# Substitutions in a nanobody against Cmr5

The target was the CRISPR type III-B/RAMP module-associated protein Cmr5, from the Terrabacteria group.

Target sequence: MSLVTRAQQDMKKALELVRSLENEDAEVKNIYGGLCHNFPILVRQSGLCQALAFSADKASGEGHRARAHQKLLEHVAAILGAKNALETVQGADAIGYMHHTRRVLSAWVYFKRFAASVLGVHTGGRDAGQ

Starting nanobody, numbered sequentially along the chain: DVQLVESGGGLVQAGGSLRLSCAASGFTSSGLFEYWGRQAPGKGREWVSGIFAEDGETAYASSVKGRFTISRDNAKNTLYLQMNNLKPEDTALYYCARLVEDGTTLPTYWGQGTQVTVSS

The predicted pose of the binder on its target:
Amino acid sequence: MSLVTRAQQDMKKALELVRSLENEDAEVKNIYGGLCHNFPILVRQSGLCQALAFSADKASGEGHRARAHQKLLEHVAAILGAKNALETVQGADAIGYMHHTRRVLSAWVYFKRFAASVLGVHTGGRDAGQ
Amino acid sequence: DVQLVESGGGLVQAGGSLRLSCAASGFTSSGLFEYWGRQAPGKGREWVSGIFAEDGETAYASSVKGRFTISRDNAKNTLYLQMNNLKPEDTALYYCARLVEDGTTLPTYWGQGTQVTVSS
Repeated sequence: MSLVTRAQQDMKKALELVRSLENEDAEVKNIYGGLCHNFPILVRQSGLCQALAFSADKASGEGHRARAHQKLLEHVAAILGAKNALETVQGADAIGYMHHTRRVLSAWVYFKRFAASVLGVHTGGRDAGQ
Repeated sequence: DVQLVESGGGLVQAGGSLRLSCAASGFTSSGLFEYWGRQAPGKGREWVSGIFAEDGETAYASSVKGRFTISRDNAKNTLYLQMNNLKPEDTALYYCARLVEDGTTLPTYWGQGTQVTVSS
């Protein structure tokens, strides 16, 4: 039994969560991939709470876009170990908020990569490969 | 320079088996996650299977689970994909890839691929 770092735990969880979308509608997967690219940008620009509130608003309907936002929120909640991502972040004190923000940003590097590799979707930006 | 070179592809009848190899060279840092993907003519890329470098835990796409086995020989720095009970829909260019931690980024490196063709 090996000891696994927090980053390795988040990498494995990201793979598991992205794989759970393997059989989703192609349009849902495409939108989710775009969200994986744009979400950390929105978090850095406007803060974690604002970014989650935006997705919660979009998730309130039906259709492919709403479902993609629902999945994003579920995946953030899973990374934070919470039942509801927005409520958890809204209830956090300043230190907790900073921890949640750091955790989400570092985990979303893996989500972006796995969305591209596992779901076969384009997430924007250039890959630093060969 | 880093390099990933796939081999072992070919033409095989449905129900048959192939073993793909991916030899890695030139890498100076540990990979985090190594995987196989495939691309059928006229279709997008599809993830097939991956293995975590730290503890060897494996994961499989639902379409290949039970038929394909990913493994790694650390001494040879080589990734394998044992493909059993092959079906015509498995026909694709198979490529290996390695996700590497490189300071501030997580670059992915991949090979050029090896063709697998499964006839009915």

All structures and binding effects described here were computed, not measured.

## E57Y and T108K

In the starting nanobody, CDR2 Glu57 formed a salt bridge with target Lys12, while CDR3 Thr108 grazed target Arg113 and the C-terminal tail. The mutant greatly underperformed in silico and had no reliable binding pose. Losing a charge pair and placing lysine near an arginine may both have contributed.

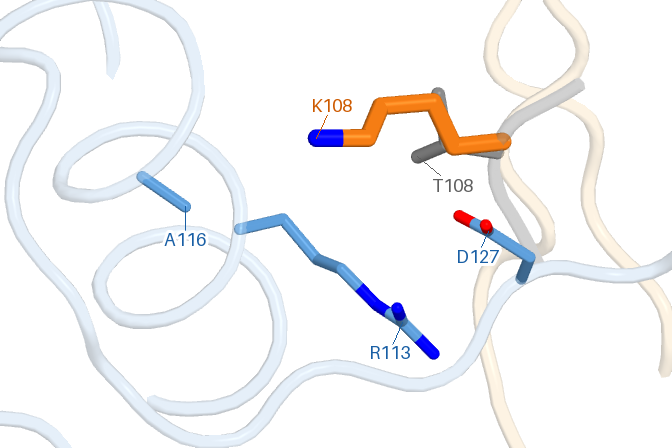
T108K beside target Arg113, Ala116 and Asp127, with the old side chain gray, the new one orange and target residues blue. Dashes in these pictures mark polar contacts in a single prediction; the text follows the consensus of the predictions, so the two can differ.

## L99Y and T105D

In CDR3, Leu99 only brushed target Arg113 and Phe114, and Thr105 had no stable contact. Predicted affinity was higher, and this mutant became the current lead. Tyr99 packed against target Met11, Arg113 and Phe114 and hydrogen-bonded to Ser117 and the Arg113 backbone, while Asp105 formed a salt bridge with Arg113. The larger, hydroxyl-bearing ring and the complementary charge were both plausible contributors.

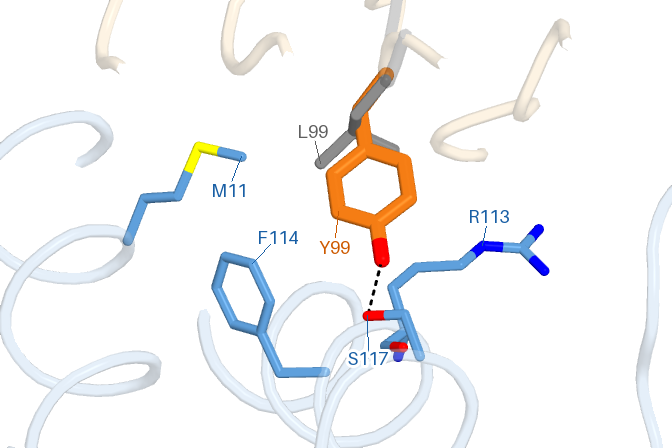
L99Y with target Met11, Arg113, Phe114 and Ser117.

## E57G and T108L

Binder Glu57 lay against target Lys12 and paired with its charge, and Thr108 skimmed target Arg113. Predicted affinity was essentially unchanged, so the current lead was kept. Gly57 made no lasting contact and Leu108 remained peripheral. The salt bridge seemed dispensable, although new contacts from binder Asp105 and Leu106 may have offset its loss.

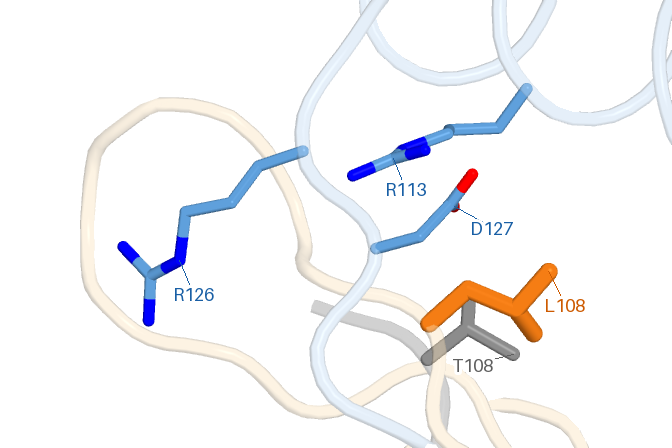
T108L with target Arg113, Arg126 and Asp127.

## E54D and D102E

CDR2 Glu54 packed against and hydrogen-bonded to target Gln8, whereas CDR3 Asp102 had no steady partner. The mutant performed comparably in silico and was not adopted. Asp54 kept the Gln8 contacts and added a salt bridge to target Lys12, while Glu102 stayed free. With binder Asp55 and Glu57 already on that lysine, another acid probably offered little.

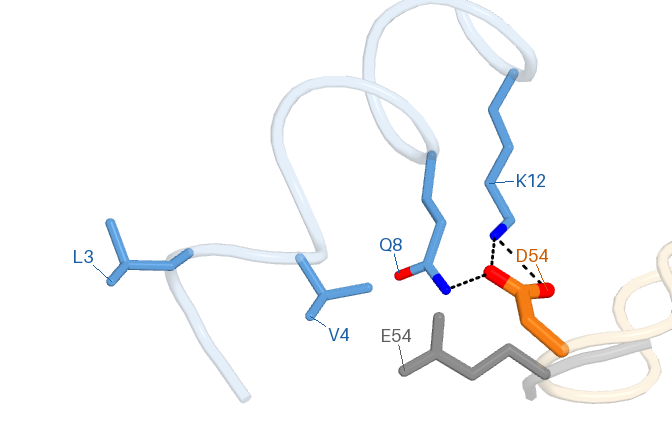
E54D with target Val4, Gln8 and Lys12.

## F52Y, E57I and D105Q

CDR2 Phe52 rested on target Met11, Lys12 and Leu15, while Glu57 and Asp105 paired with target Lys12 and Arg113, respectively. The modelled interface deteriorated sharply, leaving no dependable pose. Adding a hydroxyl at a nonpolar patch while removing acids was a possible cause, but the effects could not be separated.

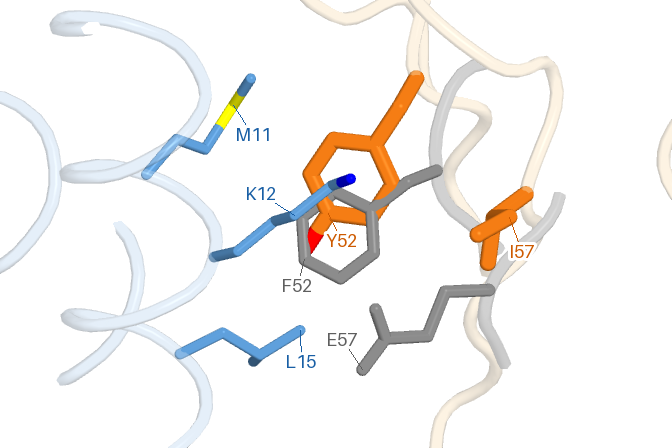
F52Y and E57I with target Met11, Lys12 and Leu15.

## F33G, Y35Q and Y99W

In CDR1, Phe33 covered target Met11, Leu15 and Phe114, and Tyr35 touched target Ser117. Binder Tyr99 packed and hydrogen-bonded alongside them. Predicted affinity was far lower, and the nanobody could not be placed with confidence. Removing the CDR1 rings probably hollowed out the interface, and tryptophan may not have fitted the tyrosine site.

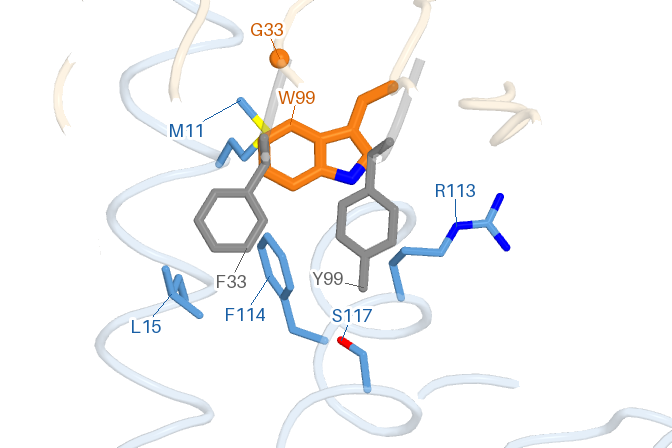
Y99W and F33G with target Met11, Leu15, Arg113, Phe114 and Ser117.

## D55Y, D105Y and L106W

CDR2 Asp55 and CDR3 Asp105 formed salt bridges with target Lys12 and Arg113, respectively. Binder Leu106 lay against target Tyr110 and Arg113, with a backbone hydrogen bond to the latter. These substitutions were expected to hurt severely. No trustworthy pose emerged, so lost charge pairing and excess bulk remained tentative explanations.

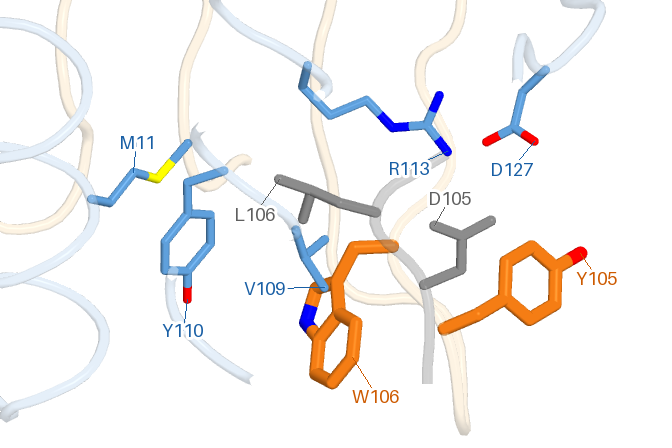
L106W and D105Y, overlaid on the earlier design's pose, with target Met11, Val109, Tyr110 and Arg113.

## F52D and E57R

Binder Phe52 sat on the target helix bearing Met11, Lys12 and Leu15, and Glu57 paired with that lysine. The mutant underperformed by a wide margin in silico, with no credible pose. Aspartate would put charge against a hydrophobic surface, and arginine could repel the lysine.

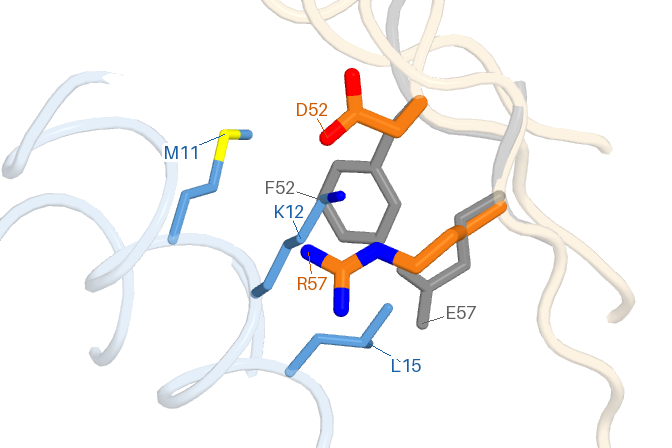
F52D and E57R, overlaid on the earlier design's pose, with target Met11, Lys12 and Leu15.

## E57S and Y99L

Binder Glu57 engaged target Lys12, while Tyr99 spanned target Met11, Arg113, Phe114 and Ser117. The modelled interaction got weaker. Ser57 hydrogen-bonded to the lysine, but Leu99 lacked tyrosine's hydrogen bonds and its reach to Met11. Framework Ser62 also lost its bonds to target Glu22. Because glycine had been tolerated at position 57, Y99L was the likelier cause.

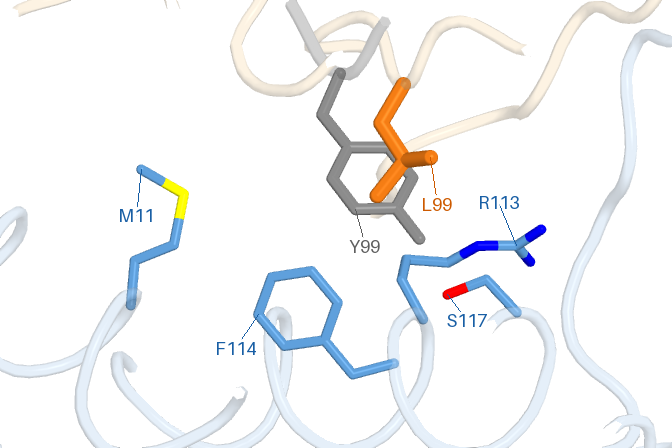
Y99L with target Met11, Arg113, Phe114 and Ser117.

## E57S, Y99L and P107V

The same pair was combined with a substitution at CDR3 Pro107, which lightly touched target Arg113. Predicted affinity was again lower than for the current lead. Ser57 scarcely reached target Lys12, Leu99 packed only against target Phe114, and Val107 found no stable partner. Binder Asp105 also lost its salt bridge. Valine apparently could not make up for these losses.

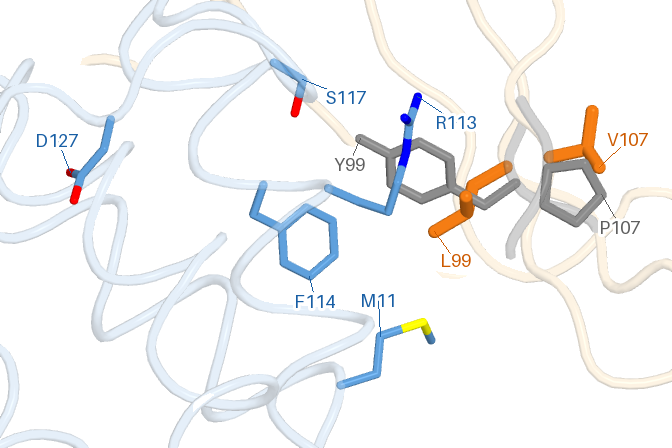
Y99L and P107V with target Met11, Arg113, Phe114, Ser117 and Asp127.

## Y99Q and L106Y

Binder Tyr99 and Leu106 both contacted target Arg113, as well as its neighbors Phe114 and Tyr110, respectively. The modelled interface deteriorated greatly, and its geometry was uncertain. Glutamine probably could not replace the ring's packing, and tyrosine may have been too large at position 106.

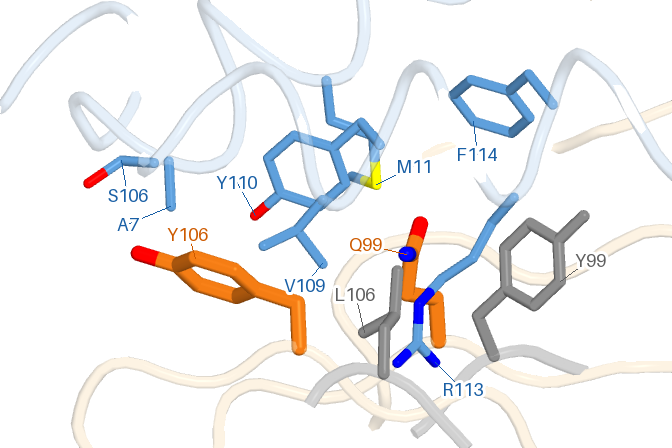
L106Y and Y99Q with target Met11, Val109, Tyr110, Arg113 and Phe114.

## E54F, E101R and T104D

Binder Glu54 contacted target Gln8, while CDR3 Glu101 and Thr104 had no persistent partners. The mutant outperformed the current lead in silico and replaced it. Phe54 packed across target Val4, Gln8 and Lys12, Arg101 hydrogen-bonded to target Tyr110, and Asp104 grazed target Val109. Elsewhere, binder Phe52 reached target Phe114, Leu106 reached target Val109, and Thr108 bonded to the backbone of target Ala128. Broader nonpolar packing was a plausible reason, although no substitution was tested alone.

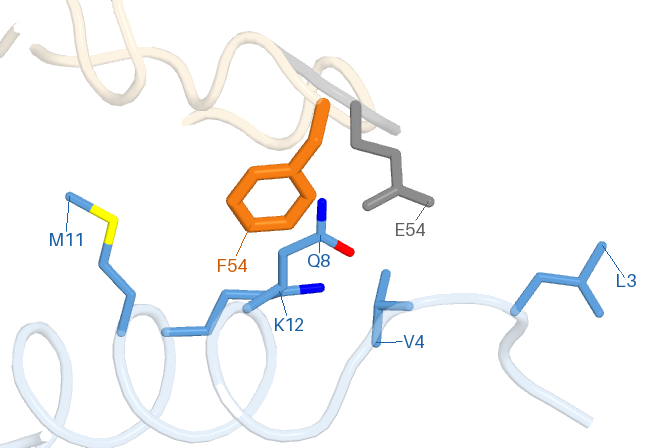
E54F with target Val4, Gln8, Met11 and Lys12.

## F54D and P107V

Binder Phe54 covered target Val4, Gln8 and Lys12, and Pro107 brushed target Arg113 and Ala128. Together, the substitutions were expected to hurt. Asp54 hydrogen-bonded to Gln8 and paired with Lys12, and Val107 packed against Ala128. However, the Val4 contact disappeared, as did that between binder Phe52 and target Phe114. The new polar bonds seemed worth less than the aromatic packing.

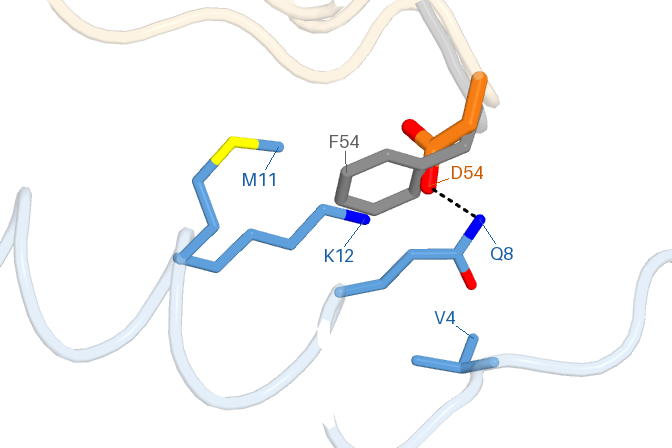
F54D with target Val4, Gln8, Met11 and Lys12.

## F54D, E57S and P107V

This mutant repeated those substitutions and also replaced binder Glu57, a partner of target Lys12. It too underperformed the current lead in silico. Asp54 paired with the lysine, Ser57 hardly touched it, and Val107 met target Ala128. Packing from position 54 to target Val4 and from Phe52 to target Phe114 was again missing, supporting the same interpretation.

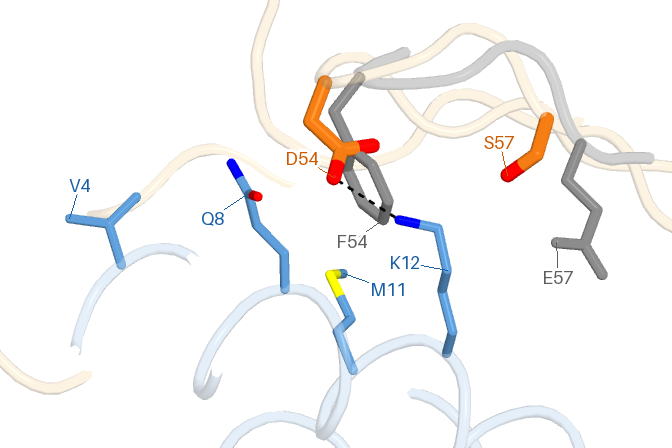
F54D and E57S with target Val4, Gln8, Met11 and Lys12.

## L106W and T108F

Binder Leu106 nestled against target Val109, Tyr110 and Arg113, while Thr108 shared a backbone hydrogen bond with target Ala128. The modelled interaction got much weaker. Trp106 kept leucine's contacts and added target Met11, and Phe108 leaned on target Asp127. The Ala128 bond was lost, along with the contacts of binder Phe52 with target Phe114 and binder Arg101 with target Tyr110. The large rings may have disturbed the surrounding fit.

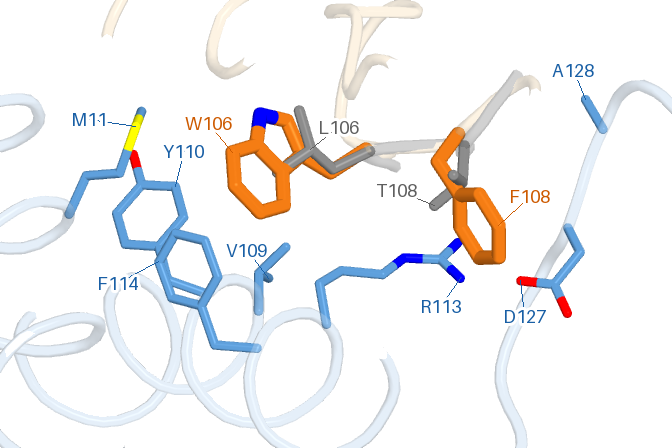
L106W and T108F with target Met11, Val109, Tyr110, Arg113, Asp127 and Ala128.

## F54D, Y99L and D105G

Binder Phe54 reached target Val4, Gln8 and Lys12, Tyr99 bridged the target helices, and Asp105 paired with target Arg113 and Arg126. Predicted affinity was lower. Asp54 traded Val4 packing for polar bonds, Leu99 retained only packing against Arg113, and Gly105 had no steady contact. Any of these losses could have contributed.

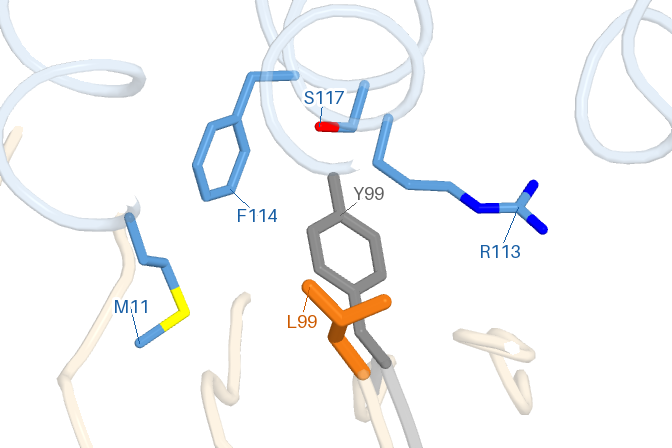
Y99L with target Met11, Arg113, Phe114 and Ser117.

## P107V and T108D

Binder Pro107 lay loosely by target Arg113 and Ala128, and Thr108 bonded to the Ala128 backbone. The modelled interface improved, making this mutant the current lead. Val107 packed against target Arg126, while Asp108 kept the backbone bond and formed a salt bridge with Arg113. Binder Asp105 switched from that arginine to target Lys112, and Arg101 lost its bond to target Tyr110. Wider charge pairing probably mattered, since earlier P107V mutants had not improved, but neither substitution was isolated.

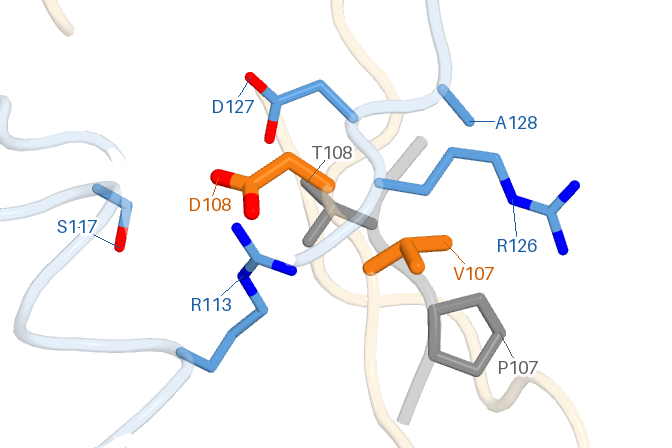
T108D and P107V with target Arg113, Arg126, Asp127 and Ala128.

## D55I and A59T

In CDR2, Asp55 paired with target Lys12 and Ala59 touched target Arg19. Predicted affinity was far lower. Ile55 packed against the lysine without balancing its charge, and Thr59 contacted target Leu15 instead of Arg19. Binder Phe52, Phe54 and Glu57 lost packing against target Phe114, Val4 and Lys12, respectively. This suggested a shift in CDR2 that polar contacts regained in CDR3 could not offset.

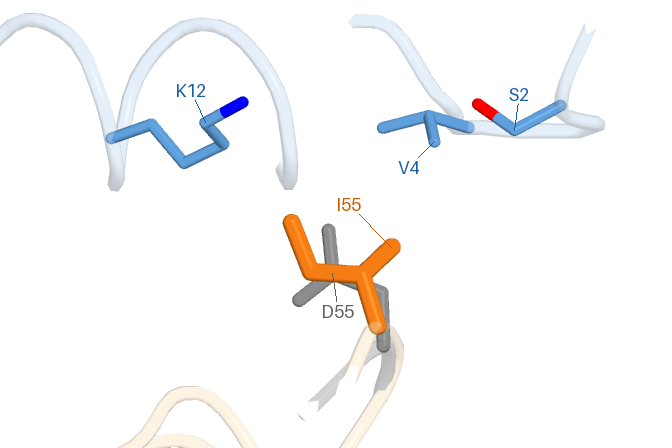
D55I with target Ser2, Val4 and Lys12.

## L99Y, T105D, E54F, E101R, T104D, P107V and T108D combined

The best design overall carried these accumulated substitutions. It far outperformed the starting nanobody in silico, and its interface was predicted with confidence.

Final sequence: DVQLVESGGGLVQAGGSLRLSCAASGFTSSGLFEYWGRQAPGKGREWVSGIFAFDGETAYASSVKGRFTISRDNAKNTLYLQMNNLKPEDTALYYCARYVRDGDDLVDYWGQGTQVTVSS

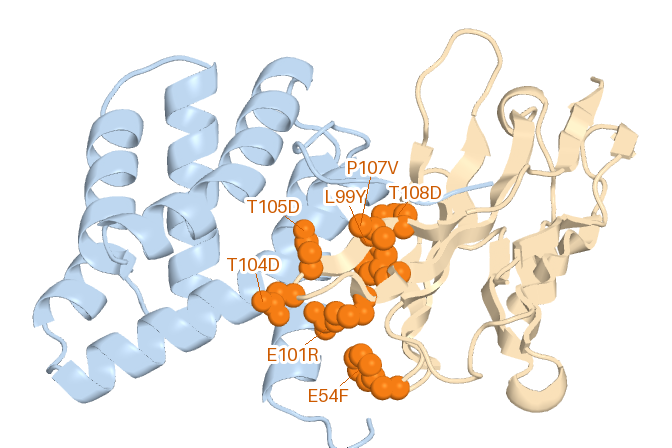
The final complex, with the target pale blue, the binder pale orange and side chains that differ from the start as orange spheres.

The predictions favored an aromatic core over target Met11, Leu15 and Phe114, supplied by binder Phe33, Phe52 and Tyr99, with the tyrosine also hydrogen-bonding to target Ser117. Phe54 extended the packing toward target Val4, and a moderately sized Leu106 suited target Val109 and Tyr110. Around this core they favored acids facing basic target residues: Asp55 with Lys12, Asp105 with Lys112, Asp108 with Arg113 and, in the final model, Asp102 with Arg126. Binder Glu57 appeared less essential. Framework Trp47, Tyr60 and Ser62 contacted the target around Arg19 and Glu22 but were never varied.

The predictions disfavored mutants that removed core rings, put large aromatics at position 106, replaced Asp55 with a hydrophobic residue, or brought positive charge near target Lys12 or Arg113. Because every mutant combined substitutions, these preferences at single positions remained inferences.